Interviewer: How does a binder grip a surface that mixes greasy methionines and aromatic rings with charged side chains and exposed backbone? That is the problem posed by this site on the lichenan-specific phosphotransferase enzyme IIB component from Bacillota.

The target sequence is: MNIMLVCNAGMSTGMLAKKMEKVSEGKCKVKAYGIAEYMDHLENINIILVGPQIRFEYEDIKNTAVNIPVLNIDPMKYGSMDAESILKTVYDELGGGNDE

The starting minibinder, 86 residues long, is: SEEEKTERFLRVSNFAFIFADERLRREGIQVDDEVADAFDRAHRRAFVEVMAEGASDEALKRAYNVLYDVVVDKGREVARRRRAAQ

In silico complex, binder last:
Amino acid sequence: MNIMLVCNAGMSTGMLAKKMEKVSEGKCKVKAYGIAEYMDHLENINIILVGPQIRFEYEDIKNTAVNIPVLNIDPMKYGSMDAESILKTVYDELGGGNDE
Amino acid sequence: SEEEKTERFLRVSNFAFIFADERLRREGIQVDDEVADAFDRAHRRAFVEVMAEGASDEALKRAYNVLYDVVVDKGREVARRRRAAQ
Repeated sequence: MNIMLVCNAGMSTGMLAKKMEKVSEGKCKVKAYGIAEYMDHLENINIILVGPQIRFEYEDIKNTAVNIPVLNIDPMKYGSMDAESILKTVYDELGGGNDE
Repeated sequence: SEEEKTERFLRVSNFAFIFADERLRREGIQVDDEVADAFDRAHRRAFVEVMAEGASDEALKRAYNVLYDVVVDKGREVARRRRAAQ
């Protein structure tokens, strides 16, 4: 499963991406991009997660990433870097693991 | 470890933004790209300073206050400019 994180603060997003990959135990690939970069990396992306610092970009991202689910990350989960809870949200959105 | 110190800083930075954004929304001010860019610049400077101080509790508290104030102050500045342009 290929997850894209889009956020303004690259260090936070990069660390969260690494934590999510670790918690997924190899089931997910998680890549982090900024607003200026993400459009060039949409190939084979299953879901896009939007960081709270750029929530105002949500509609533009949704319109650009046609046919890819887009979710805003809950601010408290993002703030605490709760990778497990964020992954649970992803699995729930994509059908609770029946795609495995 | 350096990774643990980095994570402590990043959580502080994340919450500084989140609570400042909540404060601005109660004032009727929406964060935009200008505020987000100001935060990003301040966040990068604060990281260097915090890590130079070993990510101590005191350094992290100062970073929180600086980052919170950057977001609130910039948000208010942008809002004032937009009202003056009407």

Designer: It has to cover nonpolar surface while giving partners to the polar groups it takes away from water. All the structures and binding effects here are computed, and none is measured. Each round compares a mutation with the baseline, the best design so far.

Interviewer: Does R to N at position 11 compromise binding relative to the baseline?

Designer: Yes, it is predicted to compromise it severely. In the binder's first helix, R11 rests against the target's S80, whereas the variant has no reliable modelled placement. Asparagine may be too short and polar here, and it also favors helices less.

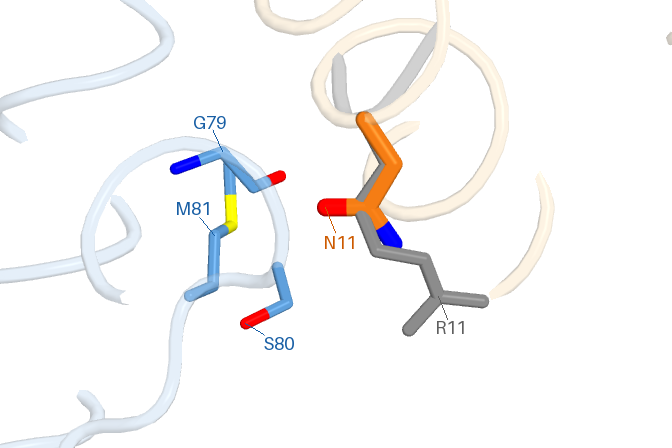
R to N at position 11, overlaid on the baseline pose near target G79, S80 and M81, with the old side chain gray, the new one orange and target residues blue. Dashes in these pictures mark polar contacts in a single prediction; some don't hold up in repeat predictions, and the text doesn't count them.

Interviewer: Is this binder improved by I to Q at position 18?

Designer: It appears not; predicted binding worsens greatly. I18, also in the first helix, lies against the target's P75, and with glutamine no dependable complex emerges. An amide is probably a poor partner for that nonpolar ring.

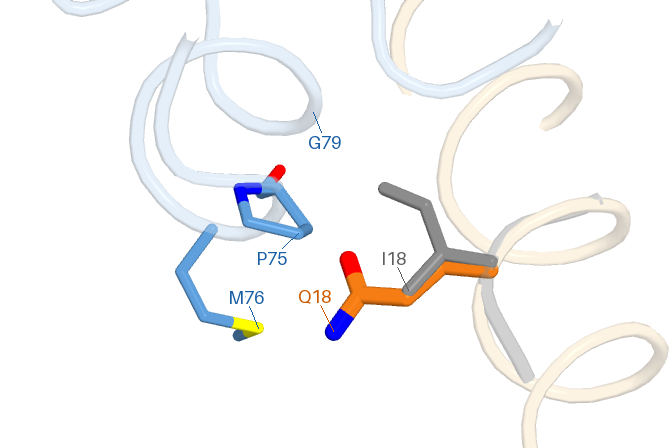
I to Q at position 18, overlaid on the baseline pose near target P75, M76 and G79.

Interviewer: Hypothetically, would I to V at position 18 make binding worse or better?

Designer: Neither, in the prediction, so isoleucine stays. Valine still meets the target's P75, suggesting that a smaller branched hydrocarbon suffices. Elsewhere, binder F39 gains contact with target Q53, while binder L10 loses target M81.

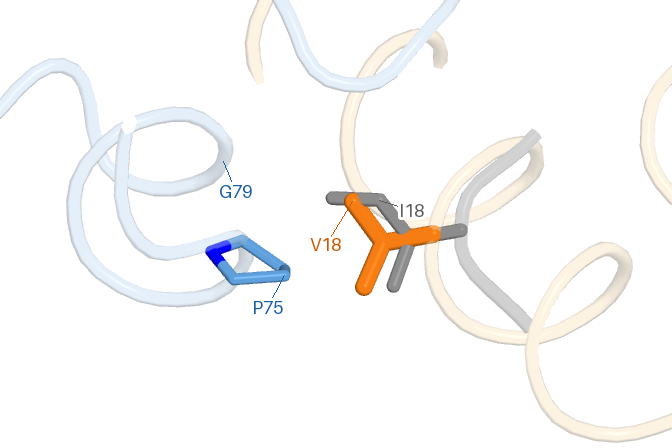
I to V at position 18, with target P75 and G79.

Interviewer: Predict the consequence of N to F at position 14 for target engagement.

Designer: Far weaker engagement is expected. From the first helix, N14 hydrogen-bonds to the target's S12 and to the backbone of Y78 and G79, nestling against those two residues. Phenylalanine adds bulk and cannot make those bonds, which may explain why the variant cannot be placed with confidence.

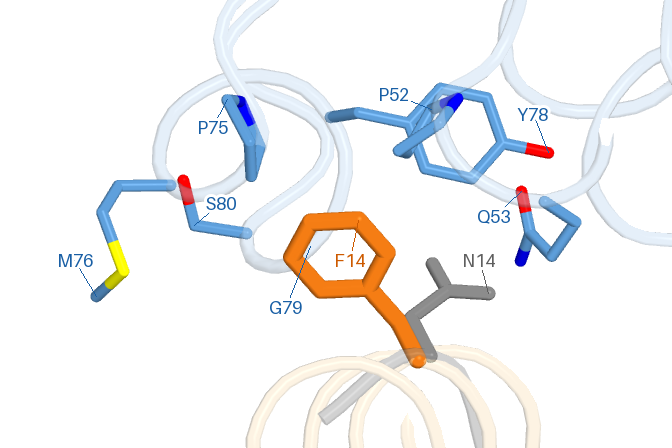
N to F at position 14, overlaid on the baseline pose among target residues including P75, Y78 and G79.

Interviewer: If R to I at position 11 were made, would you call the result a stronger or weaker binder?

Designer: Stronger, as modelled, and it becomes the baseline. Where arginine leans on the target's S80, isoleucine only grazes G79 and S80, so the contacts don't explain the gain. Perhaps this spot prefers hydrocarbon, which isoleucine offers fully, arginine along its stem and asparagine hardly at all.

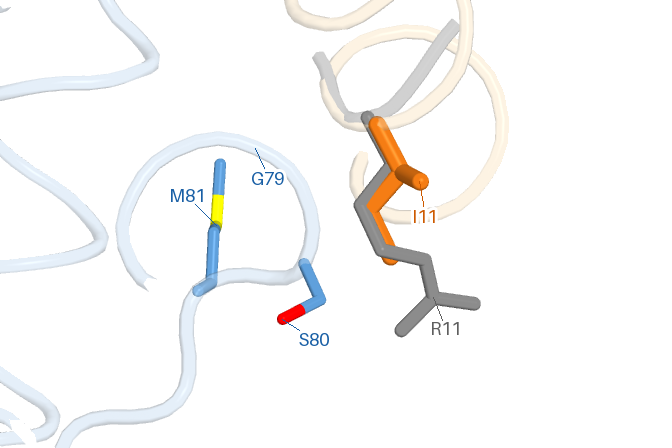
R to I at position 11, with target G79, S80 and M81.

Interviewer: Help me understand the effect of R to Q at position 25 on recognition of the target.

Designer: Predicted recognition looks essentially the same, so R25 remains. This first-helix arginine sits near the target's R55, another positive charge. Glutamine removes that pairing and scarcely reaches R55, so any repulsion seems to cost little.

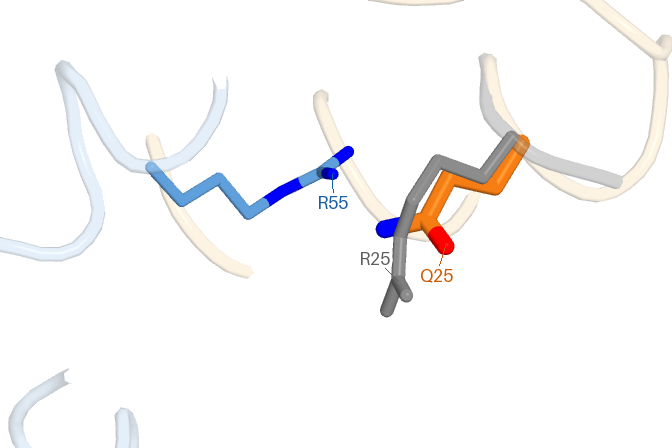
R to Q at position 25, with target R55.

Interviewer: Does N to Y at position 14 compromise binding?

Designer: Yes, the computed loss is large, and no trustworthy arrangement emerges. Tyrosine has a hydroxyl, but at the far end of a ring. Like phenylalanine, it probably cannot fit where the small amide bonds to the target's S12, Y78 and G79.

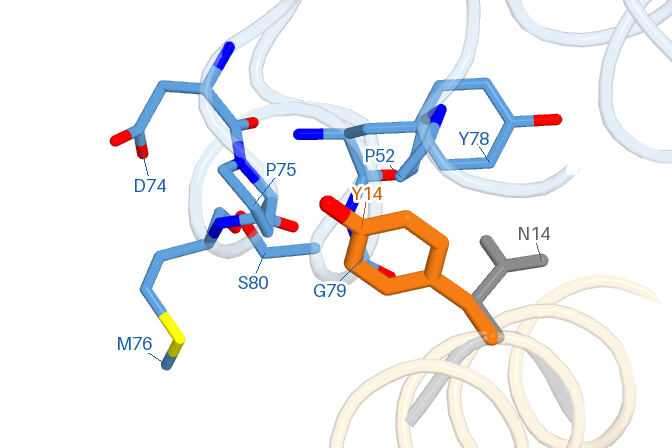
N to Y at position 14, overlaid on the baseline pose among target residues including P75, Y78 and G79.

Interviewer: Is the binder improved by D to N at position 40?

Designer: It appears so in the prediction, and the mutation joins the baseline. In the second helix, D40 just brushes the target's N8 and A9, whereas asparagine hydrogen-bonds to the backbone of N8. Its amide can donate a hydrogen bond, which a carboxylate cannot, and that plausibly helps. Binder F39 also gains contact with target Q53.

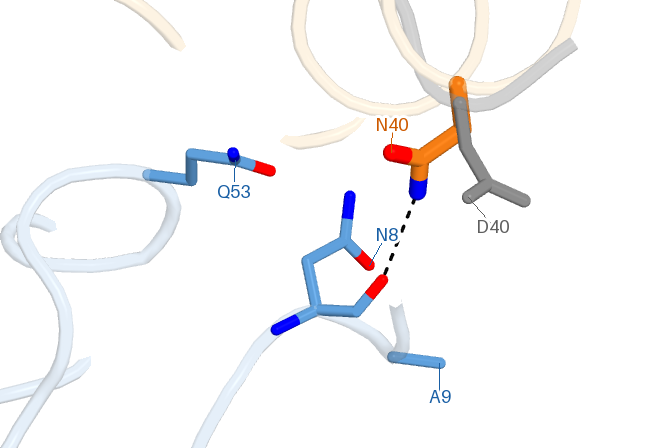
D to N at position 40, with target N8, A9 and Q53.

Interviewer: Would F to H at position 15 make this binder worse or better?

Designer: Worse, by prediction, so phenylalanine stays. In the first helix, F15 covers the target's M76, G79 and S80, while histidine keeps only G79. The smaller, more polar ring seems to cover this patch less well.

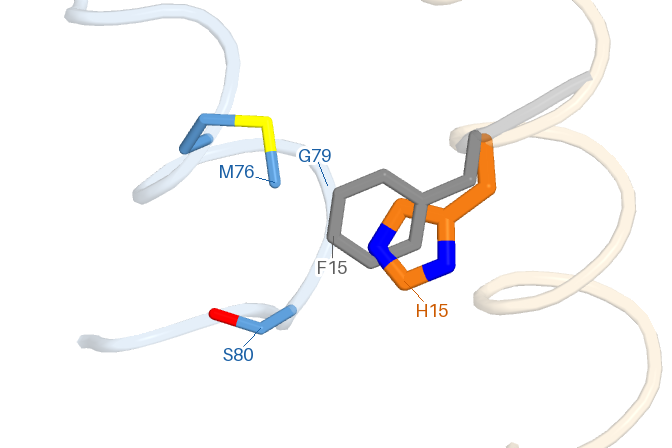
F to H at position 15, with target M76, G79 and S80.

Interviewer: Predict what F to L at position 17 does to engagement.

Designer: I expect much weaker engagement. Either side chain reaches the target's Q53 from the first helix, but with leucine, binder V31 and D33 lose target F56, and binder A36 loses its backbone hydrogen bond to target N8. The ring may help hold the binder's loop and second helix in position.

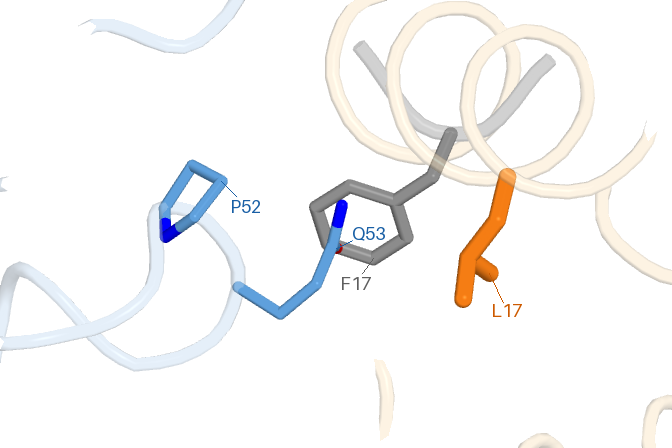
F to L at position 17, with target P52 and Q53.

Interviewer: With E to K at position 7, would you call the binder stronger or weaker?

Designer: Weaker, as computed. In the first helix, E7 touches the target's M15 and forms a salt bridge with its K19. Lysine keeps the methionine contact but puts two positive charges together, which likely accounts for the loss.

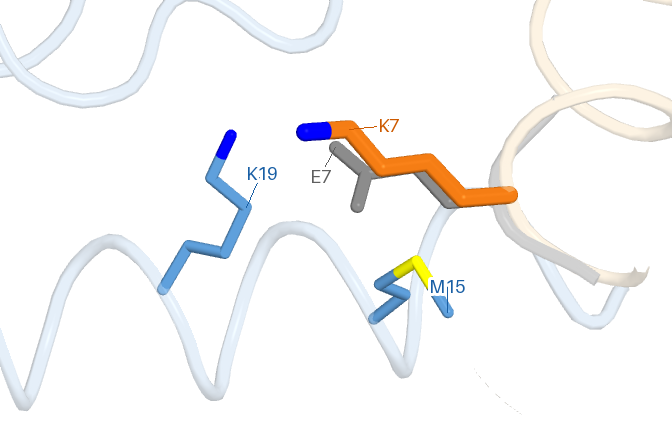
E to K at position 7, with target M15 and K19.

Interviewer: I wonder how D to E at position 33 affects recognition.

Designer: Modelled recognition is about the same, and the baseline stands. Both acids sit against the target's F56 from the second helix, so a little more length with the same charge apparently adds nothing.

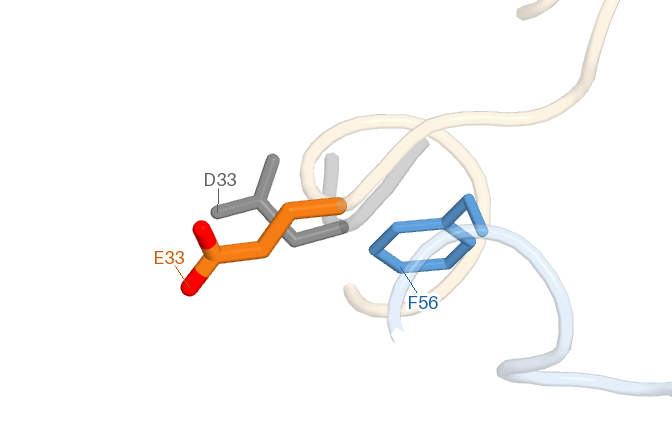
D to E at position 33, with target F56.

Interviewer: Does I to W at position 18 compromise binding relative to the baseline?

Designer: Yes, predicted binding suffers badly. Isoleucine fits against the target's P75, but the tryptophan variant finds no convincing placement. With valine tolerated and glutamine not, I infer that this position needs to be both compact and nonpolar.

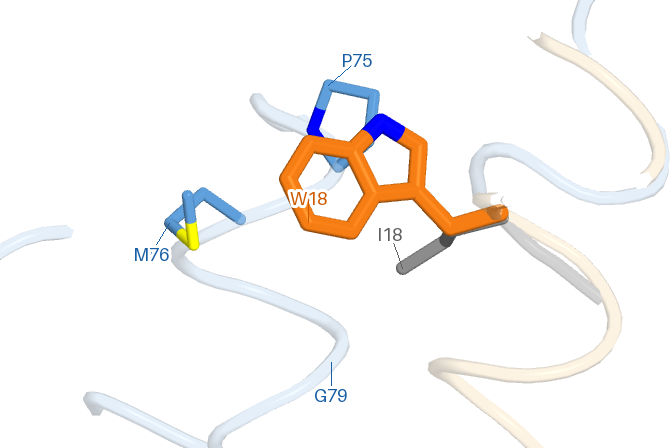
I to W at position 18, overlaid on the baseline pose near target P75, M76 and G79.

Interviewer: Is the binder improved by D to V at position 32?

Designer: It appears not; predicted binding hardly changes, so D32 stays. This loop residue only skims the target's F56 in either form, and probably lies too far out for added hydrocarbon to matter.

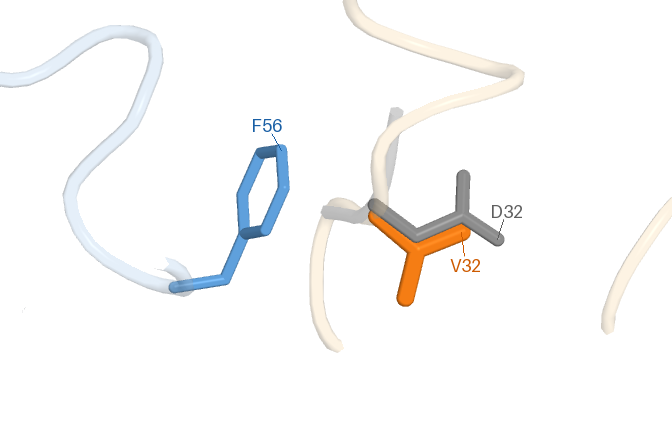
D to V at position 32, with target F56.

Interviewer: Hypothetically, would D to R at position 33 make binding worse or better?

Designer: Better, as predicted, and it enters the baseline. Arginine keeps aspartate's contact with the target's F56, reaches its I35 and forms a salt bridge with its E57. Binder T6 also picks up target M15. Since glutamate brings no gain, positive charge, longer reach or both probably matter.

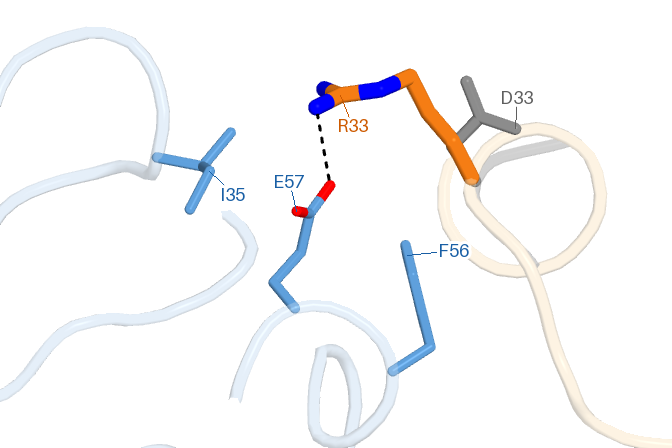
D to R at position 33, with target I35, F56 and E57.

Interviewer: Predict the consequence of F to M at position 15 for engagement.

Designer: Probably weaker engagement, going by the prediction. Methionine retains phenylalanine's contacts with the target's M76, G79 and S80, but binder N14 loses its hydrogen bond to the backbone of target Y78. A rigid nonpolar ring may steady this region better than either a flexible chain or histidine.

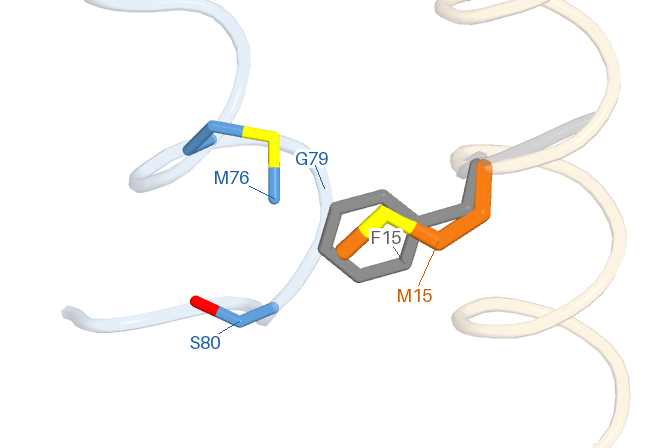
F to M at position 15, with target M76, G79 and S80.

Interviewer: Which design ranks best overall?

Designer: The one combining R to I at position 11, D to N at position 40 and D to R at position 33. It is predicted to bind far better than the start, with a confidently modelled interface in which binder I11 does rest on target S80 and binder D21 forms a salt bridge with target R55.

Its sequence is: SEEEKTERFLIVSNFAFIFADERLRREGIQVDREVADAFNRAHRRAFVEVMAEGASDEALKRAYNVLYDVVVDKGREVARRRRAAQ

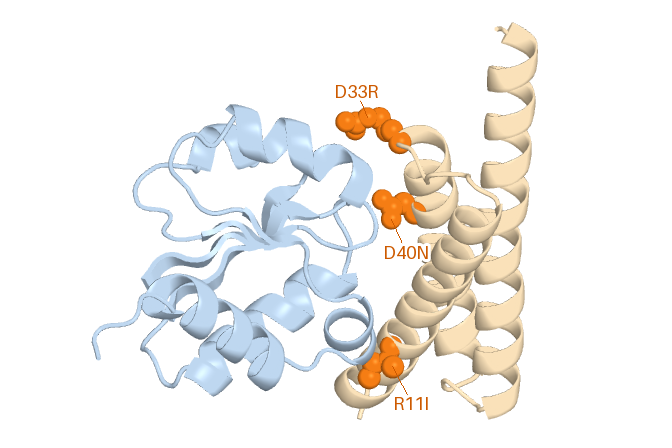
The whole final complex, with the target pale blue, the binder pale orange and the side chains that differ from the start as orange spheres.

Interviewer: So what does this target want from a binder?

Designer: Along the binder's first helix, the predictions favor a small hydrogen-bonding amide at position 14, phenylalanines at 15 and 17, isoleucine at 11, and isoleucine or valine at 18. They also favor an acid at 7, facing the target's K19. On the second helix, they prefer a long positive side chain at 33 for the target's F56 and E57, and an amide at 40 for the backbone of its N8. Binder positions 25 and 32 look tolerant, though each has only one mutation behind that judgment.

The predictions argue against aromatic rings at binder position 14, polar or very bulky residues at 18, asparagine at 11 and positive charge at 7. They also discourage replacing the phenylalanines at 15 and 17, since a substitute can keep the local contacts while others are lost elsewhere.